The target is a DUF4426 domain-containing protein from Gammaproteobacteria: MDCKLWLQGRLMVLIVVWLLSASSNAEQRQQSGPYDIHYTALSSMLVPADTALQHGLTRAPNRLLVNIAVRRDALPVNVIVTGEAANLLNQRQPLVFTEVTEQRAIYYLAEVINHEQDTLRFKVQIQFPTDHPPYELTFTRQYF

The starting binder was a nanobody: EVQLVESGGGLVQAGGSLRLSCVASGITISNAFLAWYRQPPGNERDWVATIYGDKIFYADSVKGRFTVSRDNAKNTLYLQMNSLEPEDTATYYCWDMTNSIWGQGTLVTVSS

Backbone model:
């Protein structure tokens, strides 16, 4: 068992739990058939410094962290996830998701640059591991 | 501009086969997130299959009969349809999921 990966996963679980508990706008949920989709977009400055360092995340006022997690029957699910973020001028940047796999959690993380604290529109495509139709997740994030 | 053009539809007897083509421009299909959908007459669009990288997913109703493939040199996505049934009668569409672009569709009619 990879001790480095195990420690990273435990810290990522703590980040997600903290975010879900600390902010009224931190967690949102959607459902597609048997799948629950949890998503969050937040300032990277809200990530604890030790956690950011351990996972190679850059904390900066102009960086957002997008977190996607999919569950079925409260168990984590591997998915294919892609997406983009766009500002109000339709200037787009791709979302490059990194999978973080834990014993009890699977998360997909993307860093997003948000100069000028613009409103960002997100479009995320999710393909589930079973033969279930893909899901398009859309949401908007205003700056703080 | 992304464009998708389907072709290869037509009339076929039950038990027969057809291969549909979706020619893409404005994207590179080798790394695109693409899907096949179909719309039976008078009905909503139904998901048929998805391809992304090396991963391909099929609806239960077509699994084992339909096969998705692509030719990267021709920037073309294929749907090979075998053992066709009258219930497979529909207009078939290619969908670019990332850009939300549909093709114009190609009609497949399966006679009993």
């Amino acid at each position: 068992m990879d001790c480095k990966l195990w420690l990273q996963g435990r810290l990522m679980v703590l980040i997600v739990v903290w975010l879900l508990s600390a902010s009224s706008n931190a967690e949102q949920r959607q459902q597609s058939g048997p799948y629950d989709i949890h998503y969050t977009a937040l300032s990277s400055m809200l990530v604890p410094a030790d956690t950011a360092l351990q996972h190679g995340l850059t904390r900066a006022p102009n960086r957002l962290l997008v977190n996607i997690a999919v569950r079925r029957d409260a168990l984590p699910v591997n998915v294919i996830v892609t997406g983009e973020a766009a500002n109000l001028l339709n200037q787009r940047q791709p979302l490059v998701f990194t999978e973080v796999t834990e014993q009890r959690a699977i998360y997909y993380l993307a860093e997003v640059i948000n100069h000028e604290q613009d409103t960002l529109r997100f479009k995320v495509q999710i393909q589930f591991p079973t033969d279930h139709p893909p899901y398009e997740l859309t949401f908007t994030r205003q700056y703080f | 501009e992304v464009q998708l053009v389907e072709s290869g539809g037509g009339l076929v007897q039950a038990g027969g086969s057809l291969r549909l083509s979706c020619v893409a421009s404005g994207i590179t299909i080798s790394n695109a997130f693409l899907a096949w959908y179909r719309q039976p007459p008078g009905n909503e669009r139904d998901w048929v299959a998805t391809i992304y990288g090396d991963k391909i997913f099929y609806a239960d109703s077509v699994k084992g009969r339909f096969t998705v493939s692509r030719d990267n040199a021709k920037n073309t996505l294929y749907l090979q349809m075998n053992s066709l049934e009258p219930e497979d009668t529909a207009t078939y569409y290619c969908w670019d999921m990332t850009n939300s672009i549909w093709g114009q569709g190609t009609l497949v009619t399966v006679s009993s």

The site lay across target strands bearing Ile80, Thr82, Gln125 and Gln127, and along the loop from Phe128 to Pro134. The nanobody's CDRs met mainly the strands, with CDR2 also reaching the loop, while its framework Trp47 and Lys63 lay against that loop. Numbering is sequential along each chain, not by an antibody scheme. All structures and binding changes were computed, not measured in the lab.

## Variant 1: Phe33→Tyr

Phe33, in the binder's CDR1, rested against target Thr82 and Gln127. With tyrosine introduced, the predicted verdict was impaired binding relative to the starting design. No reliable pose emerged, so it is only an inference that the added hydroxyl lacked room or a partner.

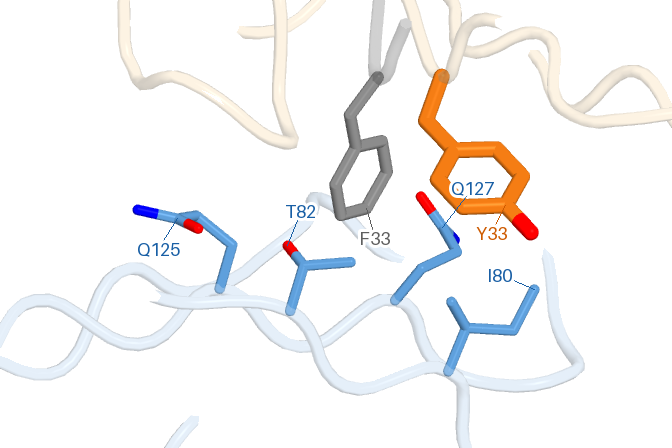
Phe33→Tyr, with the old side chain gray, the new one orange, and target Ile80, Thr82, Gln125 and Gln127 blue. Only one of the repeated predictions is pictured each time, with dashes for its possible hydrogen bonds; some don't hold up in repeat predictions, and the text doesn't count them.

## Variant 2: Phe57→Ile

In CDR2, binder Phe57 lay against target Ile80, Gln127 and Pro129. The isoleucine replacement was predicted to underperform the current lead, still the starting design. Its placement was uncertain, but a shorter, branched side chain probably could not span what the ring had covered.

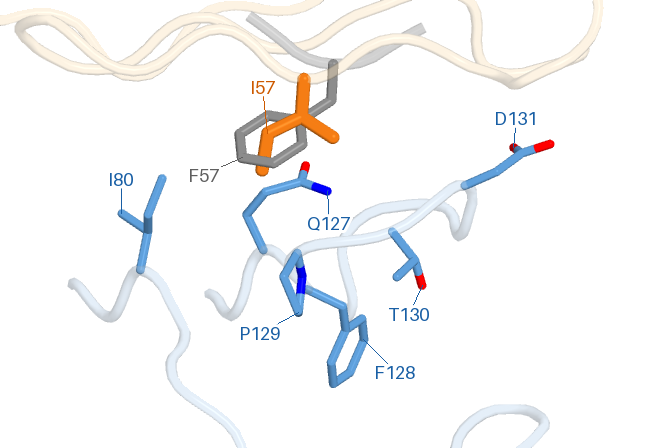
Phe57→Ile beside target Ile80 and Gln127 through Asp131.

## Variant 3: Lys55→Ser

Binder Lys55, also in CDR2, leaned on target Ile80. In the serine variant, predicted recognition of the target was essentially intact, and the current lead stayed. Serine only grazed Ile80, suggesting that the lysine's contact had contributed little.

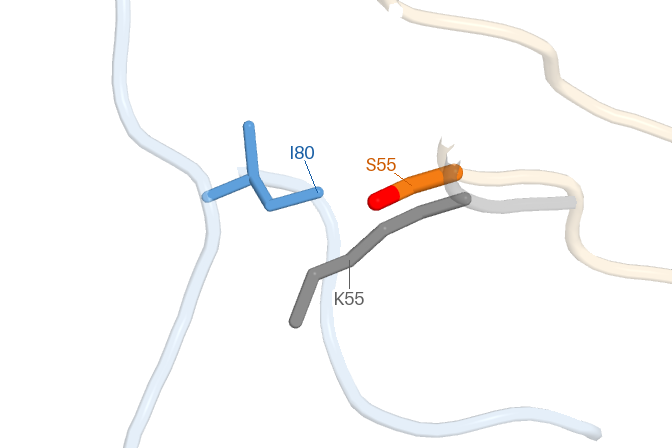
Lys55→Ser beside target Ile80.

## Variant 4: Phe57→Pro

Proline replaced the binder ring that covered target Ile80, Gln127 and Pro129. Computed binding was lower than for the current lead. The complex could not be modelled with confidence; proline presumably gave up packing surface and may also have strained the CDR2 backbone.

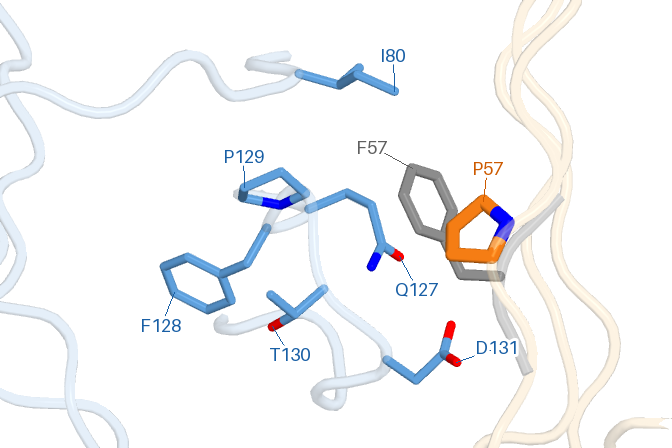
Phe57→Pro with target Ile80 and Gln127 through Asp131.

## Variant 5: Phe57→His

Histidine put a smaller, more polar ring where binder Phe57 met target Ile80, Gln127 and Pro129. The computed verdict was impairment, and the current lead stood. There was no dependable pose to inspect, but aromatic character alone appeared insufficient here.

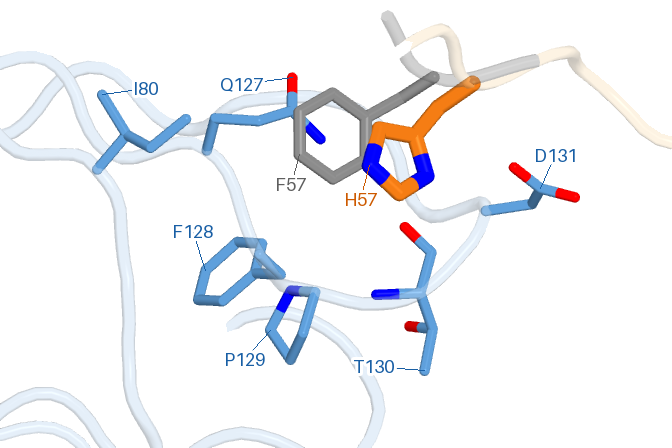
Phe57→His near target Ile80, Gln127 and Pro129.

## Variant 6: Phe57→Trp

Tryptophan enlarged the binder ring facing target Ile80, Gln127 and Pro129. This replacement outperformed the current lead in the prediction and was carried forward. Trp57 still lay against Ile80 and Gln127, and now hydrogen-bonded to the target backbone at Phe128 and Pro129. The indole likely suited this spot by combining a broad face with an NH donor, whereas phenylalanine lacked the donor and histidine the breadth.

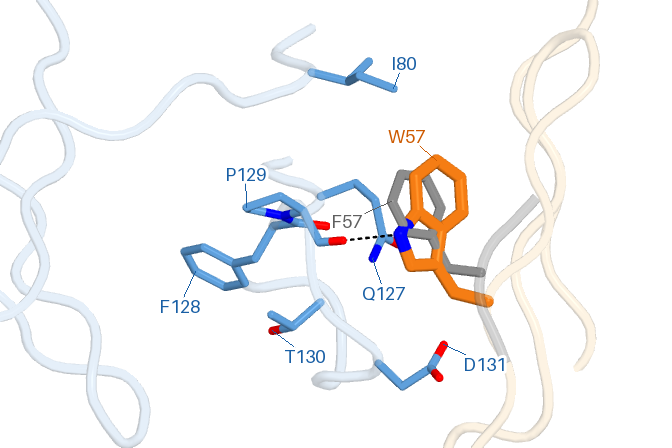
Phe57→Trp beside target Ile80 and Gln127 through Asp131.

## Variant 7: Thr50→Asn

Binder Thr50, in CDR2, both packed against and hydrogen-bonded to target Gln127. In the asparagine variant, modelled recognition was far poorer than in the current lead. Asn50 kept a hydrogen bond to Gln127 but packed against target Pro134 instead. Binder Phe33 also lost target Thr82, and binder Trp57 its bond to the target's Pro129 backbone, suggesting that compact threonine helped seat its neighbours.

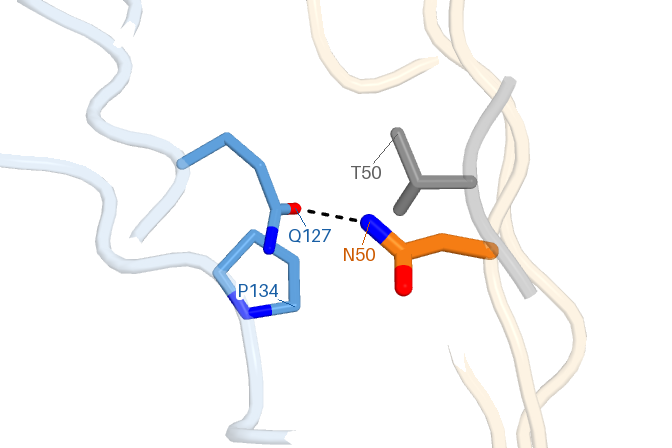
Thr50→Asn with target Gln127 and Pro134.

## Variant 8: Thr98→Pro

In CDR3, binder Thr98 only brushed target Thr82. For Thr98→Pro, predicted binding was higher, and this variant became the current lead. Pro98 settled against Thr82, and binder Met97 regained a backbone hydrogen bond to target Gln125, seen at the start but since lost. Proline restricts backbone rotation, so it may have held CDR3 in a shape suited to these strands.

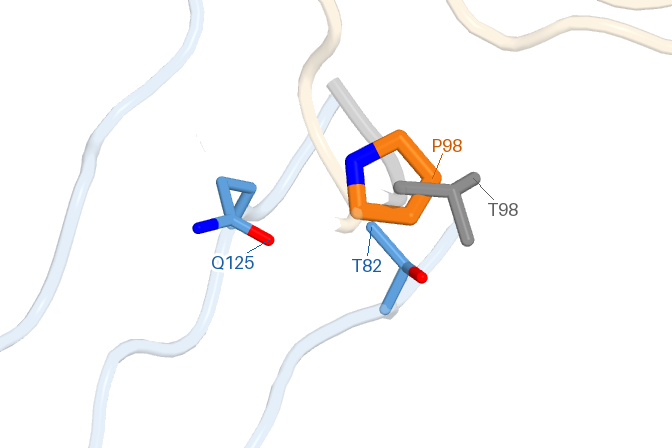
Thr98→Pro with target Thr82 and Gln125.

## Variant 9: Pro98→Ser

The binder's new Pro98 sat against target Thr82. With serine in its place, the predicted verdict was severe impairment, so proline stayed. Ser98 still packed against Thr82, leaving the loss unexplained by contacts; greater backbone freedom is a plausible cause.

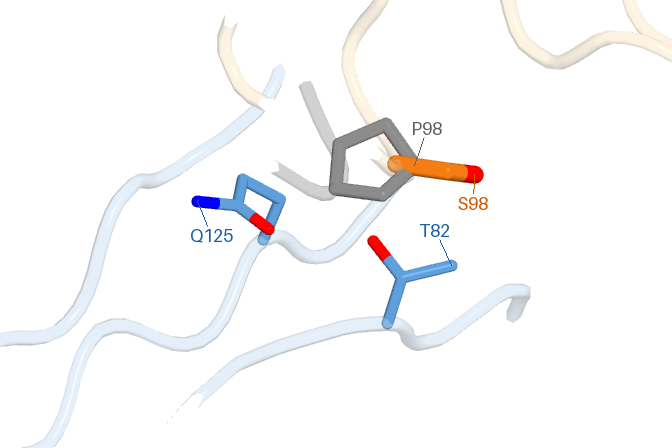
Pro98→Ser with target Thr82 and Gln125.

## Variant 10: Asn99→Arg

Next along CDR3, binder Asn99 made only glancing contact with target Glu84. The arginine replacement was computed to outperform the current lead and was kept alongside Trp57 and Pro98. Arg99 packed against Glu84. Its length and positive charge probably suited that acidic residue, although no salt bridge was seen.

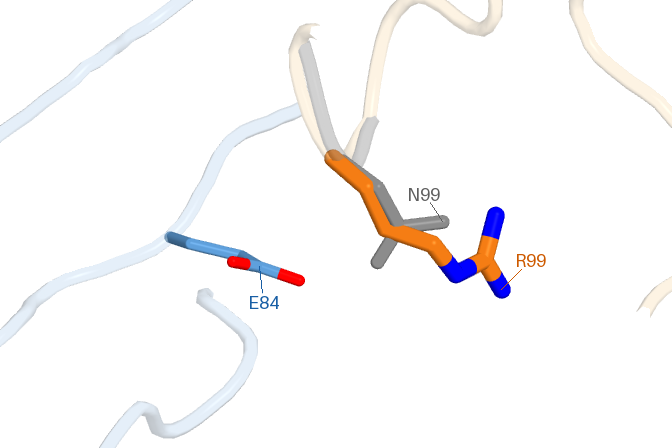
Asn99→Arg beside target Glu84.

## Variant 11: Trp57→Phe

Binder Trp57 now touched target Ile80 and Gln127 and hydrogen-bonded to the Phe128 backbone. With phenylalanine restored, predicted recognition was poorer than in the current lead. Phe57 touched target Ile80, Gln127 and Pro129 but could not donate that bond, and binder Tyr58 lost its backbone hydrogen bond to target Asp131. Tryptophan thus appeared to help secure CDR2 along the target loop.

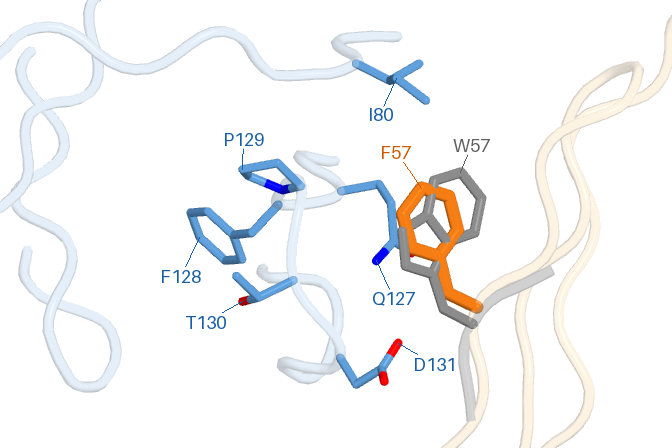
Trp57→Phe with target Ile80 and Gln127 through Asp131.

## Variant 12: Tyr52→His

Binder Tyr52, in CDR2, rested on target Ile80. For Tyr52→His, computed binding was far lower than for the current lead. No trustworthy pose resulted, but the smaller, more polar imidazole may have covered the hydrophobic isoleucine poorly.

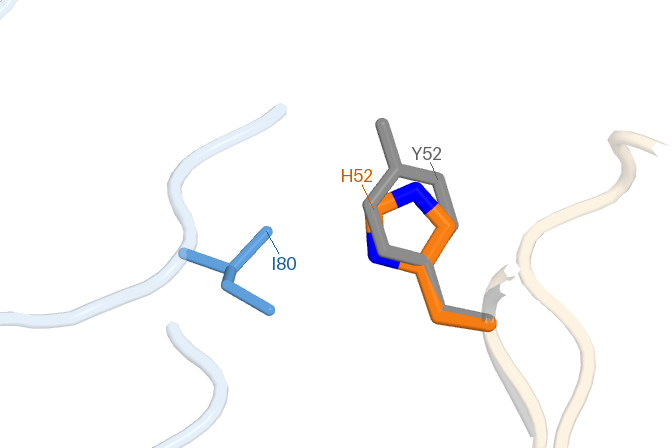
Tyr52→His laid onto the earlier design's pose, beside target Ile80.

## Variant 13: Pro98→Leu

Leucine replaced the binder proline lying against target Thr82. The predicted verdict was a large impairment relative to the current lead. The new contacts could not be established, but hydrophobic bulk apparently did not substitute for proline's ring.

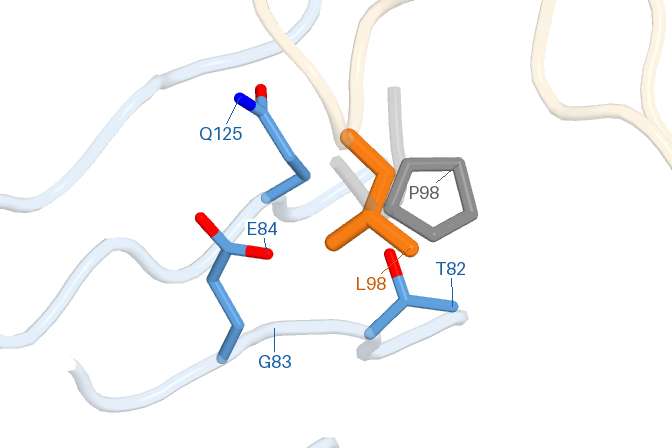
Pro98→Leu with target Thr82, Gly83, Glu84 and Gln125.

## Variant 14: Pro98→Ala

Alanine left just a methyl group where binder Pro98 met target Thr82. It was predicted to underperform the current lead by a wide margin, and its pose was uncertain. With small, polar and bulky alternatives all behind proline, backbone constraint seemed the likeliest explanation.

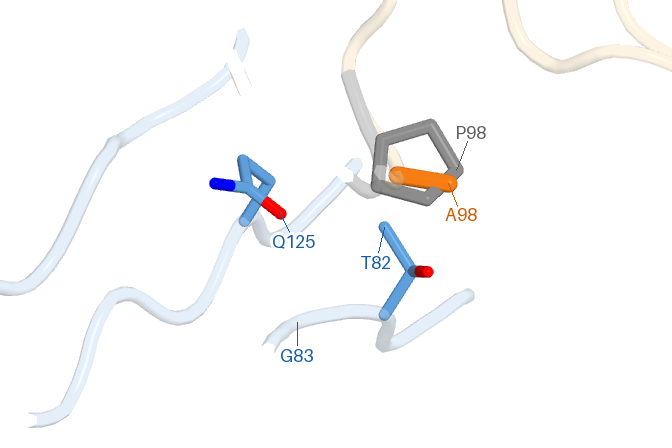
Pro98→Ala laid onto the earlier design's pose, with target Thr82, Gly83 and Gln125.

## Variant 15: Tyr58→Asp

Binder Tyr58, in CDR2, hydrogen-bonded through its backbone to target Asp131. In the aspartate variant, modelled recognition was far poorer than in the current lead, with no convincing pose. Although a backbone bond can survive a side-chain change, the new carboxylate may have repelled Asp131, or losing the ring may have unsettled CDR2.

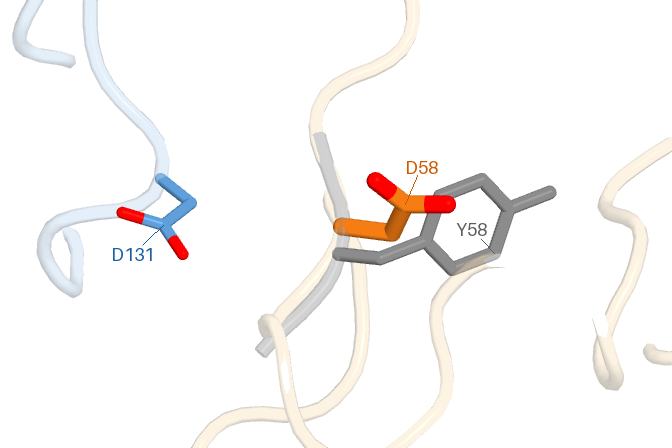
Tyr58→Asp beside target Asp131.

## Variant 16: Gly53→Lys

Binder Gly53, in CDR2, had no consistent contact with the target. For Gly53→Lys, predicted binding was about steady, and the replacement was not kept. Lysine found no lasting partner either, and probably faced solvent.

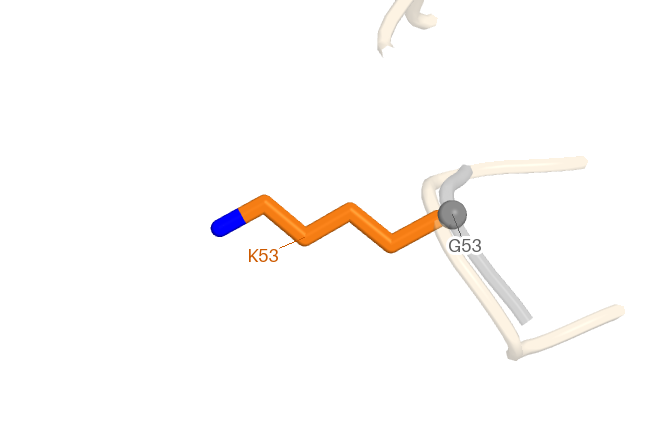
Gly53→Lys, with no target residue near enough to draw.

## The resulting design

The best design carried Phe57→Trp, Thr98→Pro and Asn99→Arg: EVQLVESGGGLVQAGGSLRLSCVASGITISNAFLAWYRQPPGNERDWVATIYGDKIWYADSVKGRFTVSRDNAKNTLYLQMNSLEPEDTATYYCWDMPRSIWGQGTLVTVSS

It was predicted to bind far better than the start, with a confidently modelled interface. Its CDR3 also engaged through unchanged residues: Trp95 lay against target Gln125 and Glu136, and Ser100 hydrogen-bonded to Glu136. Those contacts could not be credited to any one replacement.

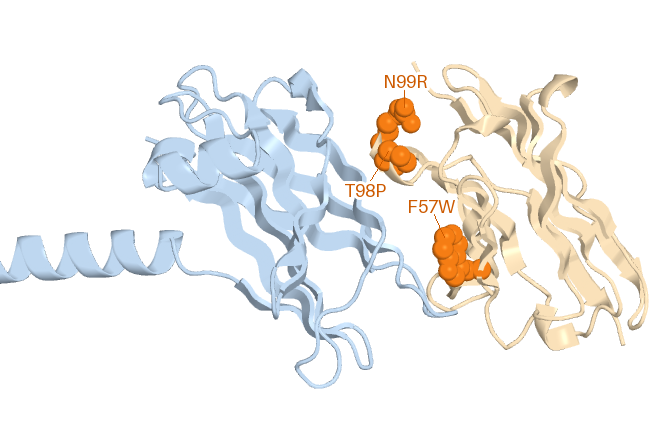
The whole final complex, target pale blue and binder pale orange, with side chains that differ from the start as orange spheres.

## What this target wants

The predictions favored binder aromatics around target Ile80, Thr82 and Gln127: phenylalanine at 33, tyrosine at 52, and tryptophan at 57, which also reached the target backbone. They preferred compact threonine at binder position 50 against target Gln127 and, in CDR3, proline at 98 over target Thr82 and arginine at 99 beside target Glu84. Binder Trp47, Met97 and Lys63, the last salt-bridged to target Asp131, also formed part of the interface but were never varied. Binder positions 53 and 55 each tolerated the one replacement tried.

On the binder, the predictions argued against a hydroxyl on the ring at 33, asparagine at 50, histidine at 52, smaller side chains at 57, aspartate at 58 near target Asp131, and giving up proline at 98.